The target is the transcription antitermination protein NusB from Planctomycetaceae.

Target sequence: MPRRSDARRQALQMLYLVDQNPDADTHWIRTSLQEELKTEQLVDLAWSLFTGVREYCSQIDQQIVDVAANWRIERMAPTDRNVIRLGVFEIQYFGTPAAVVLNECIELAREYGTENSPSFVNGVLDKLTASESSSLTTKDESGTV
Starting binder sequence: QMSDKERRIKHILRILRLQRKYTIYKLKKAAESGDKEEIKKIIKKYMKNLKILIKKLEKIINE

In silico complex, binder last:
Amino acid sequence: MPRRSDARRQALQMLYLVDQNPDADTHWIRTSLQEELKTEQLVDLAWSLFTGVREYCSQIDQQIVDVAANWRIERMAPTDRNVIRLGVFEIQYFGTPAAVVLNECIELAREYGTENSPSFVNGVLDKLTASESSSLTTKDESGTV
Amino acid sequence: QMSDKERRIKHILRILRLQRKYTIYKLKKAAESGDKEEIKKIIKKYMKNLKILIKKLEKIINE
Repeated sequence: MPRRSDARRQALQMLYLVDQNPDADTHWIRTSLQEELKTEQLVDLAWSLFTGVREYCSQIDQQIVDVAANWRIERMAPTDRNVIRLGVFEIQYFGTPAAVVLNECIELAREYGTENSPSFVNGVLDKLTASESSSLTTKDESGTV
Repeated sequence: QMSDKERRIKHILRILRLQRKYTIYKLKKAAESGDKEEIKKIIKKYMKNLKILIKKLEKIINE
């Protein structure tokens, strides 16, 4: 799959856009992806990542809050929280191997964040992968996925 | 070879380009409806987001 990183970058940029513009036109977003990405396969991937994060956003955000302890998600830098959201979605719902996701999200944090963003994103995702293995059986028994 | 700092700057500039494109789209729609108050809100939000991204660029440049 060439250039999955380009699709991830575009998905992140769109997640940032809607974070700052909650009423953003989703038709406009799809059109913009088609202008930026070279193949329809990459457009579909970016769209699936973007829409998937939005669809599962409340479950994803709850997991982030559970791991981040005293941090509120709205106080995280918007680029950092959306890198983390994307990472959680890919691991849990899209099925990308966790090691691949961690490496890609650390690179996204390096590209779009501050000096401290890579270590912060790595710390949160690392805890989520460990915690998710433990809590997955408990959460499945208590509710609907 | 592009330095790490240059690469980071380019990525922030891509976010700025996207913000500008979306703002132009929103302004065109508001202008078609004649909604002057919506135009003011769109510009205000754009300026706020621009200020945040400019500060991020300044931090990268000064590293």

A structure prediction model supplies both the structures and the verdicts on binding here; nothing has been measured in the lab.

The first mutant carries R7K + K45Q, and its computed binding goes up by a large margin over the starting design. R7 sits early in the binder's helix 1, where its positive charge lies close to another positive charge, the target's R110. As K7, the residue makes no steady contact with the target. K45, in helix 2, only grazes the target's Q20, N21 and P22, whereas Q45 hydrogen-bonds to the backbone of Q20. A plausible reason for the gain is that a neutral, polar side chain suits this polar patch better than a lysine does, though the two swaps come together and neither can claim the credit. This mutant becomes the template, the design that the next swaps are made on.

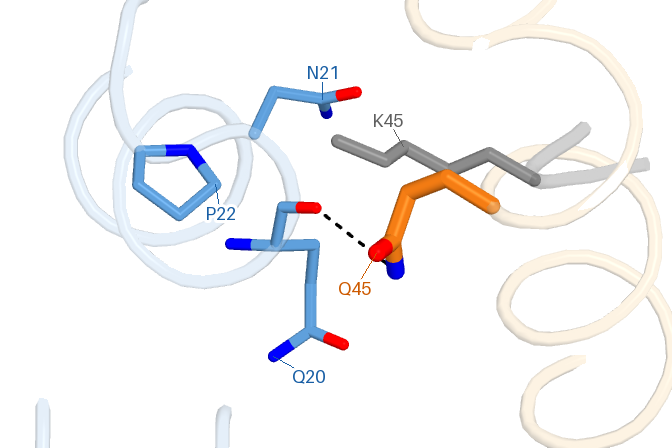
K45Q in the binder, with the old side chain in gray, the new one in orange and the target's Q20, N21 and P22 in blue. In every panel, a dashed line is a polar contact in that particular model; the text follows the consensus of the predictions, so the two can differ.

Next come R8Q + Y22V, both in helix 1. Computed binding goes down sharply, and the template stays as it is. In the template, R8 lies against the target's E111 and hydrogen-bonds to the backbone of R110 and G113, while Y22 packs against L17, N21, A24 and W28 and hydrogen-bonds to the backbone of D25. With both residues changed, the model no longer settles on a way to dock the binder, so there are no new contacts to compare. Valine has no aromatic ring to fill the space that Y22 occupies, which may contribute, but the loss of R8 could matter as much.

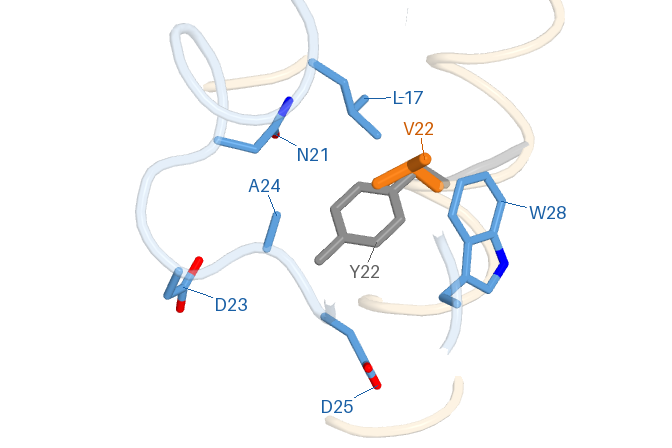
Y22V laid onto the earlier design's pose, near the target's L17, N21, D23, A24, D25 and W28.

Q19L + K56R leaves computed binding about level, so the template is kept. In helix 1, Q19 hydrogen-bonds to the target's N21; L19 gives that up and makes only light contact with Y16, L17 and N21. In helix 2, K56 hydrogen-bonds to T79 and to the backbone of Y112, and R56 keeps both bonds while adding contact with G113 and T114. The arginine's extra contact may offset the lost bond at position 19, but the pair can't show this.

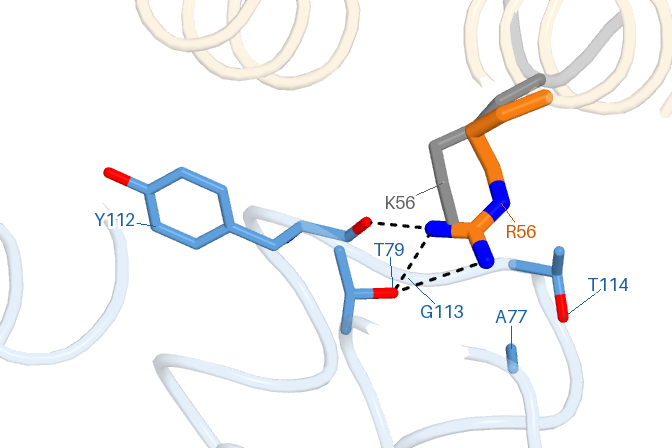
K56R in helix 2 of the binder, near the target's A77, T79, Y112, G113 and T114.

The mutant with Y22F + Y25F also shows no real change in computed binding, and the template stands. These two helix 1 tyrosines lose only their hydroxyl groups. F22 still packs against the target's L17, N21, A24 and W28 but no longer bonds to the backbone of D25, and F25 still rests on D25 and W28 without its hydrogen bond to D25. The simplest inference is that the aromatic rings matter more here than the hydroxyls.

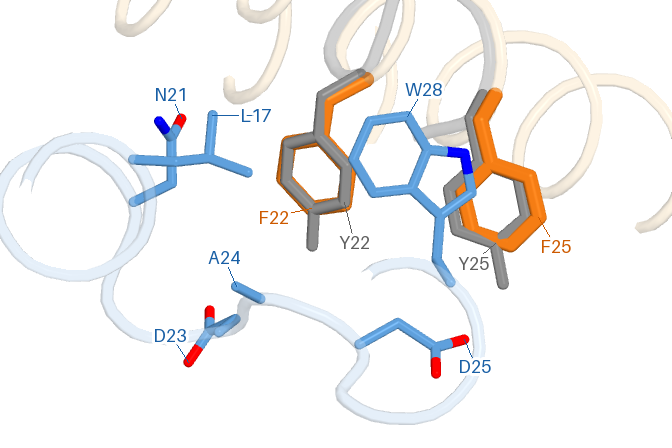
Y22F and Y25F side by side in helix 1, near the target's L17, N21, D23, A24, D25 and W28.

With H11Y + E38K, computed binding goes down, and the template is not replaced. H11, in helix 1, packs against the target's E111 and Y112 and hydrogen-bonds to Y112. Y11 trades that bond for one to R9 and touches all three residues. E38, in helix 2, has its negative charge near that of the target's D23, while K38 makes no steady contact. On paper neither exchange looks harmful, so the contacts don't explain the drop.

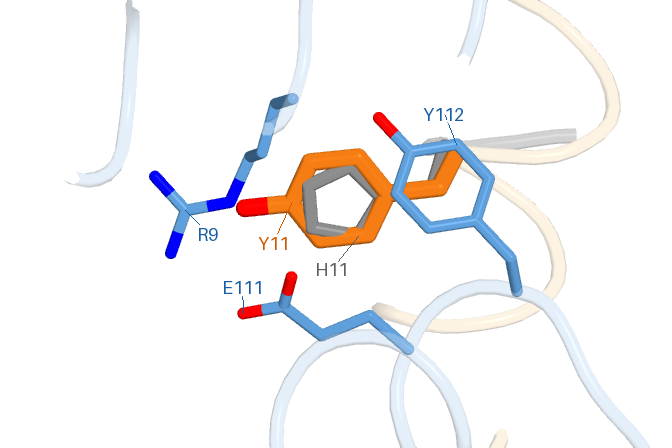
H11Y in helix 1, with the target's R9, E111 and Y112.

I15L + K59R sends computed binding up, a plain gain. Position 15 is in the middle of helix 1, where I15 packs against the target's Y16 and Y112; L15 keeps both and reaches Q13 as well. Position 59, late in helix 2, has only a glancing contact with T114 whether it is lysine or arginine. The differently shaped greasy side chain at 15 is the likelier source of the gain, although no mutant tests it alone. Both swaps are carried forward, and the template now has K7, L15, Q45 and R59.

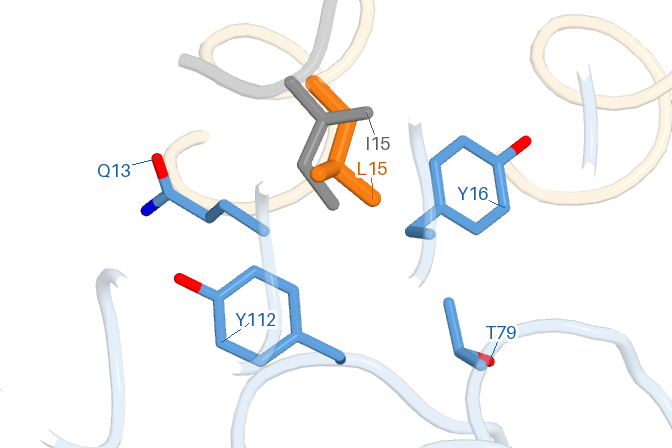
I15L in the middle of helix 1, facing the target's Q13, Y16, T79 and Y112.

H11V + Y25N, tried on this new template, brings computed binding down, so the template holds. V11 still packs against the target's E111 and Y112, as H11 does. N25 keeps the hydrogen bond to D25 and some contact with W28, but no longer packs against D25. Asparagine is smaller than tyrosine and has no ring, which may weaken this patch. Other contacts shift too, including the loss of I12's packing on Y112, so the cause isn't pinned to one position.

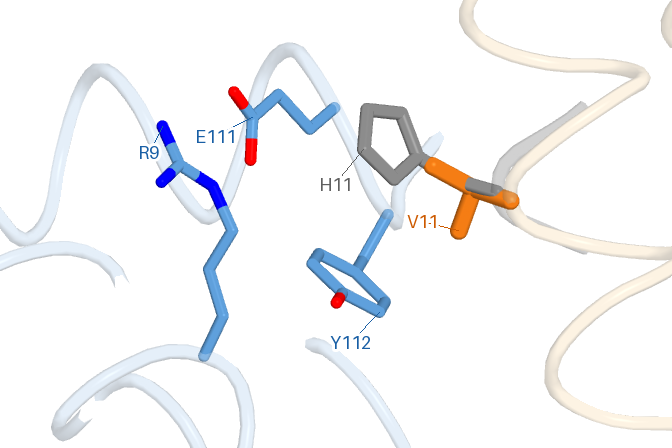
H11V in helix 1, beside the target's R9, E111 and Y112.

For L15P + E63V, computed binding goes down heavily, and the template is unchanged. L15 packs against the target's Q13, Y16 and Y112. E63, in the loop that ends the chain, hydrogen-bonds to the backbone of E115, although the two negative charges sit close together. The model finds no placement it trusts for this mutant. Proline tends to break a helix, and position 15 is in the middle of one, so that swap is the prime suspect, if not a proven one.

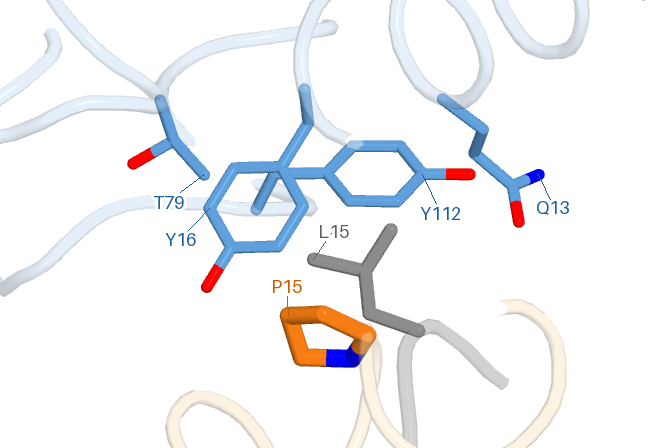
L15P in helix 1, with the target's Q13, Y16, T79 and Y112.

K56R + R59D makes no clear difference to computed binding, and the template remains. R56 again keeps the hydrogen bonds to the target's T79 and to the backbone of Y112, and again adds packing on G113 and T114. D59 loses the faint contact that R59 has with T114. Reversing the charge at 59 seems to cost little, presumably because the side chain there does so little at the interface.

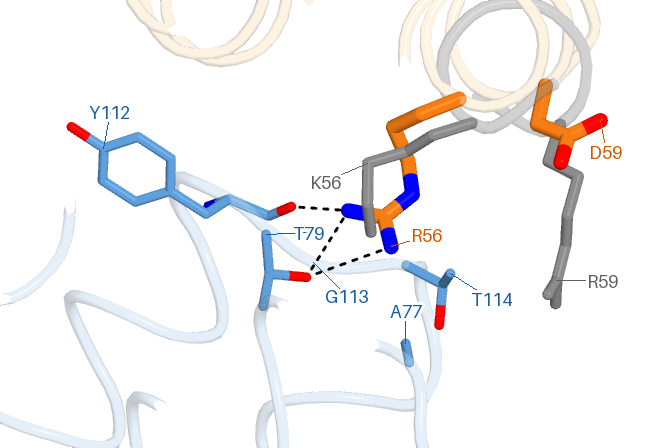
K56R and R59D in helix 2, near the target's A77, T79, Y112, G113 and T114.

The pair M2L + K21R, in helix 1, likewise leaves computed binding about where it was, and the template goes on. Residue 2 makes no steady contact with the target as either methionine or leucine. K21 packs against W28 and forms a salt bridge with E35; R21 does the same and adds a salt bridge with E36. Both side chains are positive, which probably explains why either one suits this acidic spot.

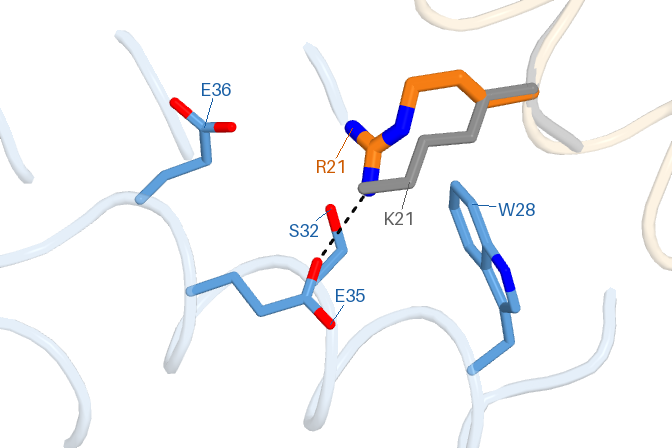
K21R in helix 1, near the target's W28, S32, E35 and E36.

With E32G + N49V, computed binding goes down, and the template is retained. E32, near the end of helix 1, has no steady contact with the target before or after the swap. N49, in helix 2, packs on the target's Q20, hydrogen-bonds to that residue's backbone and also bonds to N21. V49 keeps only the packing, since its side chain can't hydrogen-bond. That loss is a reasonable explanation, but glycine can also loosen a helix, so E32G may share the blame.

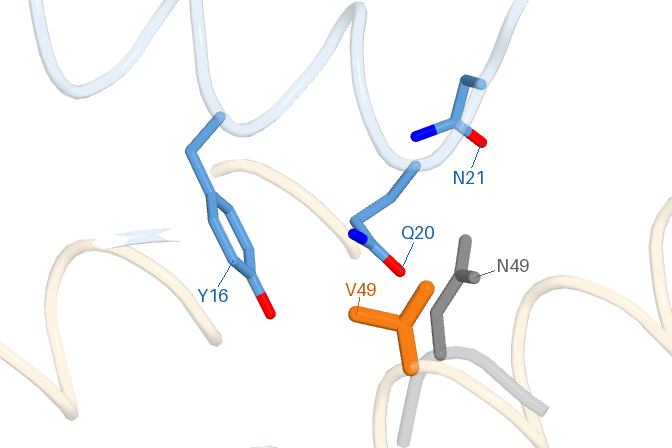
N49V in helix 2, beside the target's Y16, Q20 and N21.

R8F + L15K, both in helix 1, takes computed binding far down, and the template stays put. F8 loses R8's packing on the target's E111 and its bond to the backbone of G113, ending with no steady contact. K15 keeps Y16 but gives up Q13 and Y112. Further along, I12 comes off Y112, and Q19 and Q45 lose their hydrogen bonds. A charged lysine is a poor match for a spot that leucine fills with greasy contact, though the loss of R8 may hurt just as much.

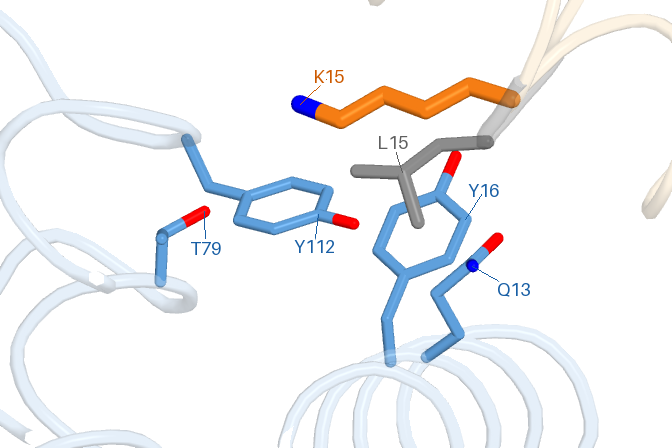
L15K in helix 1, with the target's Q13, Y16, T79 and Y112.

For H11S + Y25F, computed binding barely moves, and the template is kept. S11 still packs against the target's E111 and Y112 and gains a hydrogen bond to E111. F25 keeps its place on D25 and W28 without the bond to D25, as it does when paired with Y22F. A small polar side chain at 11 appears to be tolerated.

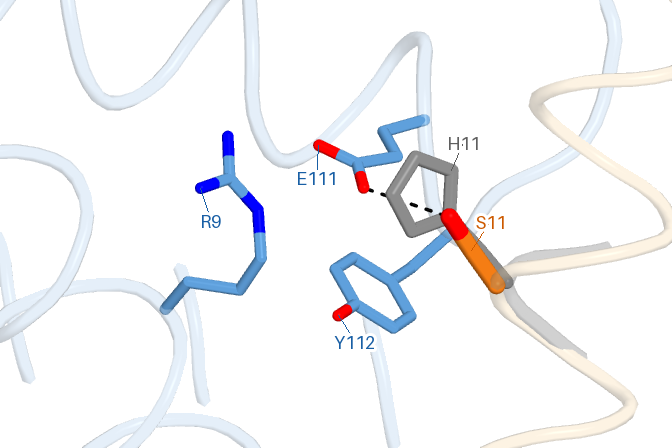
H11S in helix 1, near the target's R9, E111 and Y112.

L18Q + Q19H lowers computed binding, and the template is left alone. L18, in helix 1, packs against the target's Q13, M14, L17 and W28; Q18 holds only M14 and picks up a hydrogen bond to S32. H19 keeps the bond to N21 and adds packing on Y16, L17 and Q20. Since position 19 gains contacts, the likelier cause is the polar side chain at 18, where a greasy one had been.

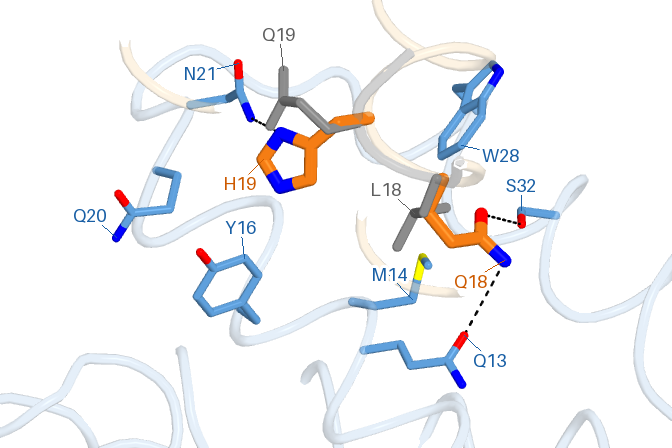
L18Q and Q19H in helix 1, near the target's Q13, M14, Y16, Q20, N21, W28 and S32.

H11F + Y22N drops computed binding by a wide margin, and the template survives. In the template, H11 packs on the target's E111 and Y112, while Y22 covers L17, N21, A24 and W28 and bonds to the backbone of D25. The model can't place this mutant with any confidence. Asparagine, like valine, leaves position 22 without a ring, which fits the earlier collapse, but F11 could also be at fault.

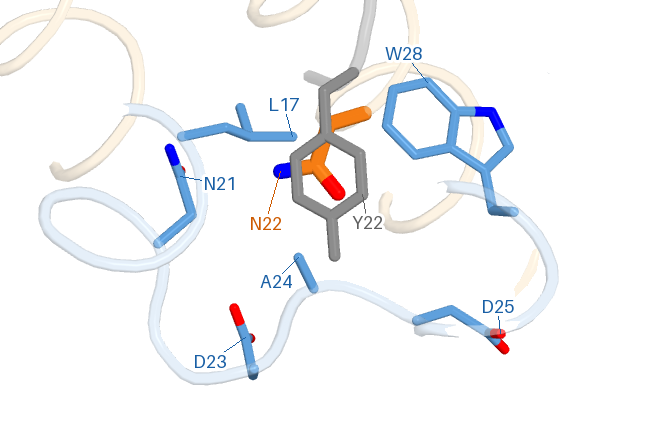
Y22N in helix 1, near the target's L17, N21, D23, A24, D25 and W28.

D4N + R59F yields computed binding on a par with the template, which again stays. D4, near the start of helix 1, only brushes the target's R110, and N4 makes no steady contact. F59 packs on T114, more firmly than R59 does. The added contact brings no visible benefit, perhaps because it lies on a single small residue.

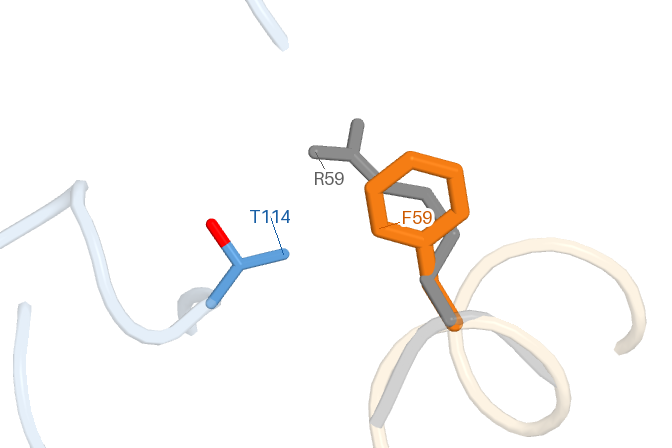
R59F in helix 2, beside the target's T114.

The best design overall is therefore the template with R7K, K45Q, I15L and K59R, whose computed binding is far above that of the starting design.

Best binder sequence: QMSDKEKRIKHILRLLRLQRKYTIYKLKKAAESGDKEEIKKIIKQYMKNLKILIKKLERIINE

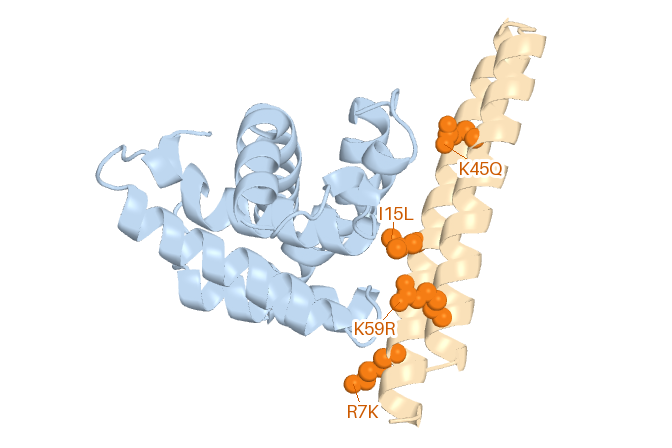
The whole complex, with the target in pale blue, the binder in pale orange and the side chains that differ from the starting design as orange spheres.

What the predictions favor for this target is a helix 1 that presents a greasy and aromatic face, flanked by polar and positive side chains. Position 15 wants leucine, against the target's Q13, Y16 and Y112; proline or lysine there comes with a collapse. Position 18 also seems to want a greasy side chain. Position 22 wants an aromatic ring, and tyrosine and phenylalanine serve equally well, as they do at 25. A positive charge at 21 meets the target's acidic E35, and lysine or arginine will do. R8 looks worth keeping, since both mutants that lack it fare very badly, though each carries a second risky swap. In helix 2, the predictions favor side chains that can hydrogen-bond at 45 and 49, near the target's Q20 and N21, and a lysine or arginine at 56. Position 11 accepts histidine or serine, while tyrosine, valine and phenylalanine all appear in weaker mutants, for reasons the contacts leave open. Position 59 tolerates almost anything tried. The things to avoid are a break in the middle of helix 1, a charge or polar group where the greasy face is buried, and possibly an arginine at 7, close to the target's own R110.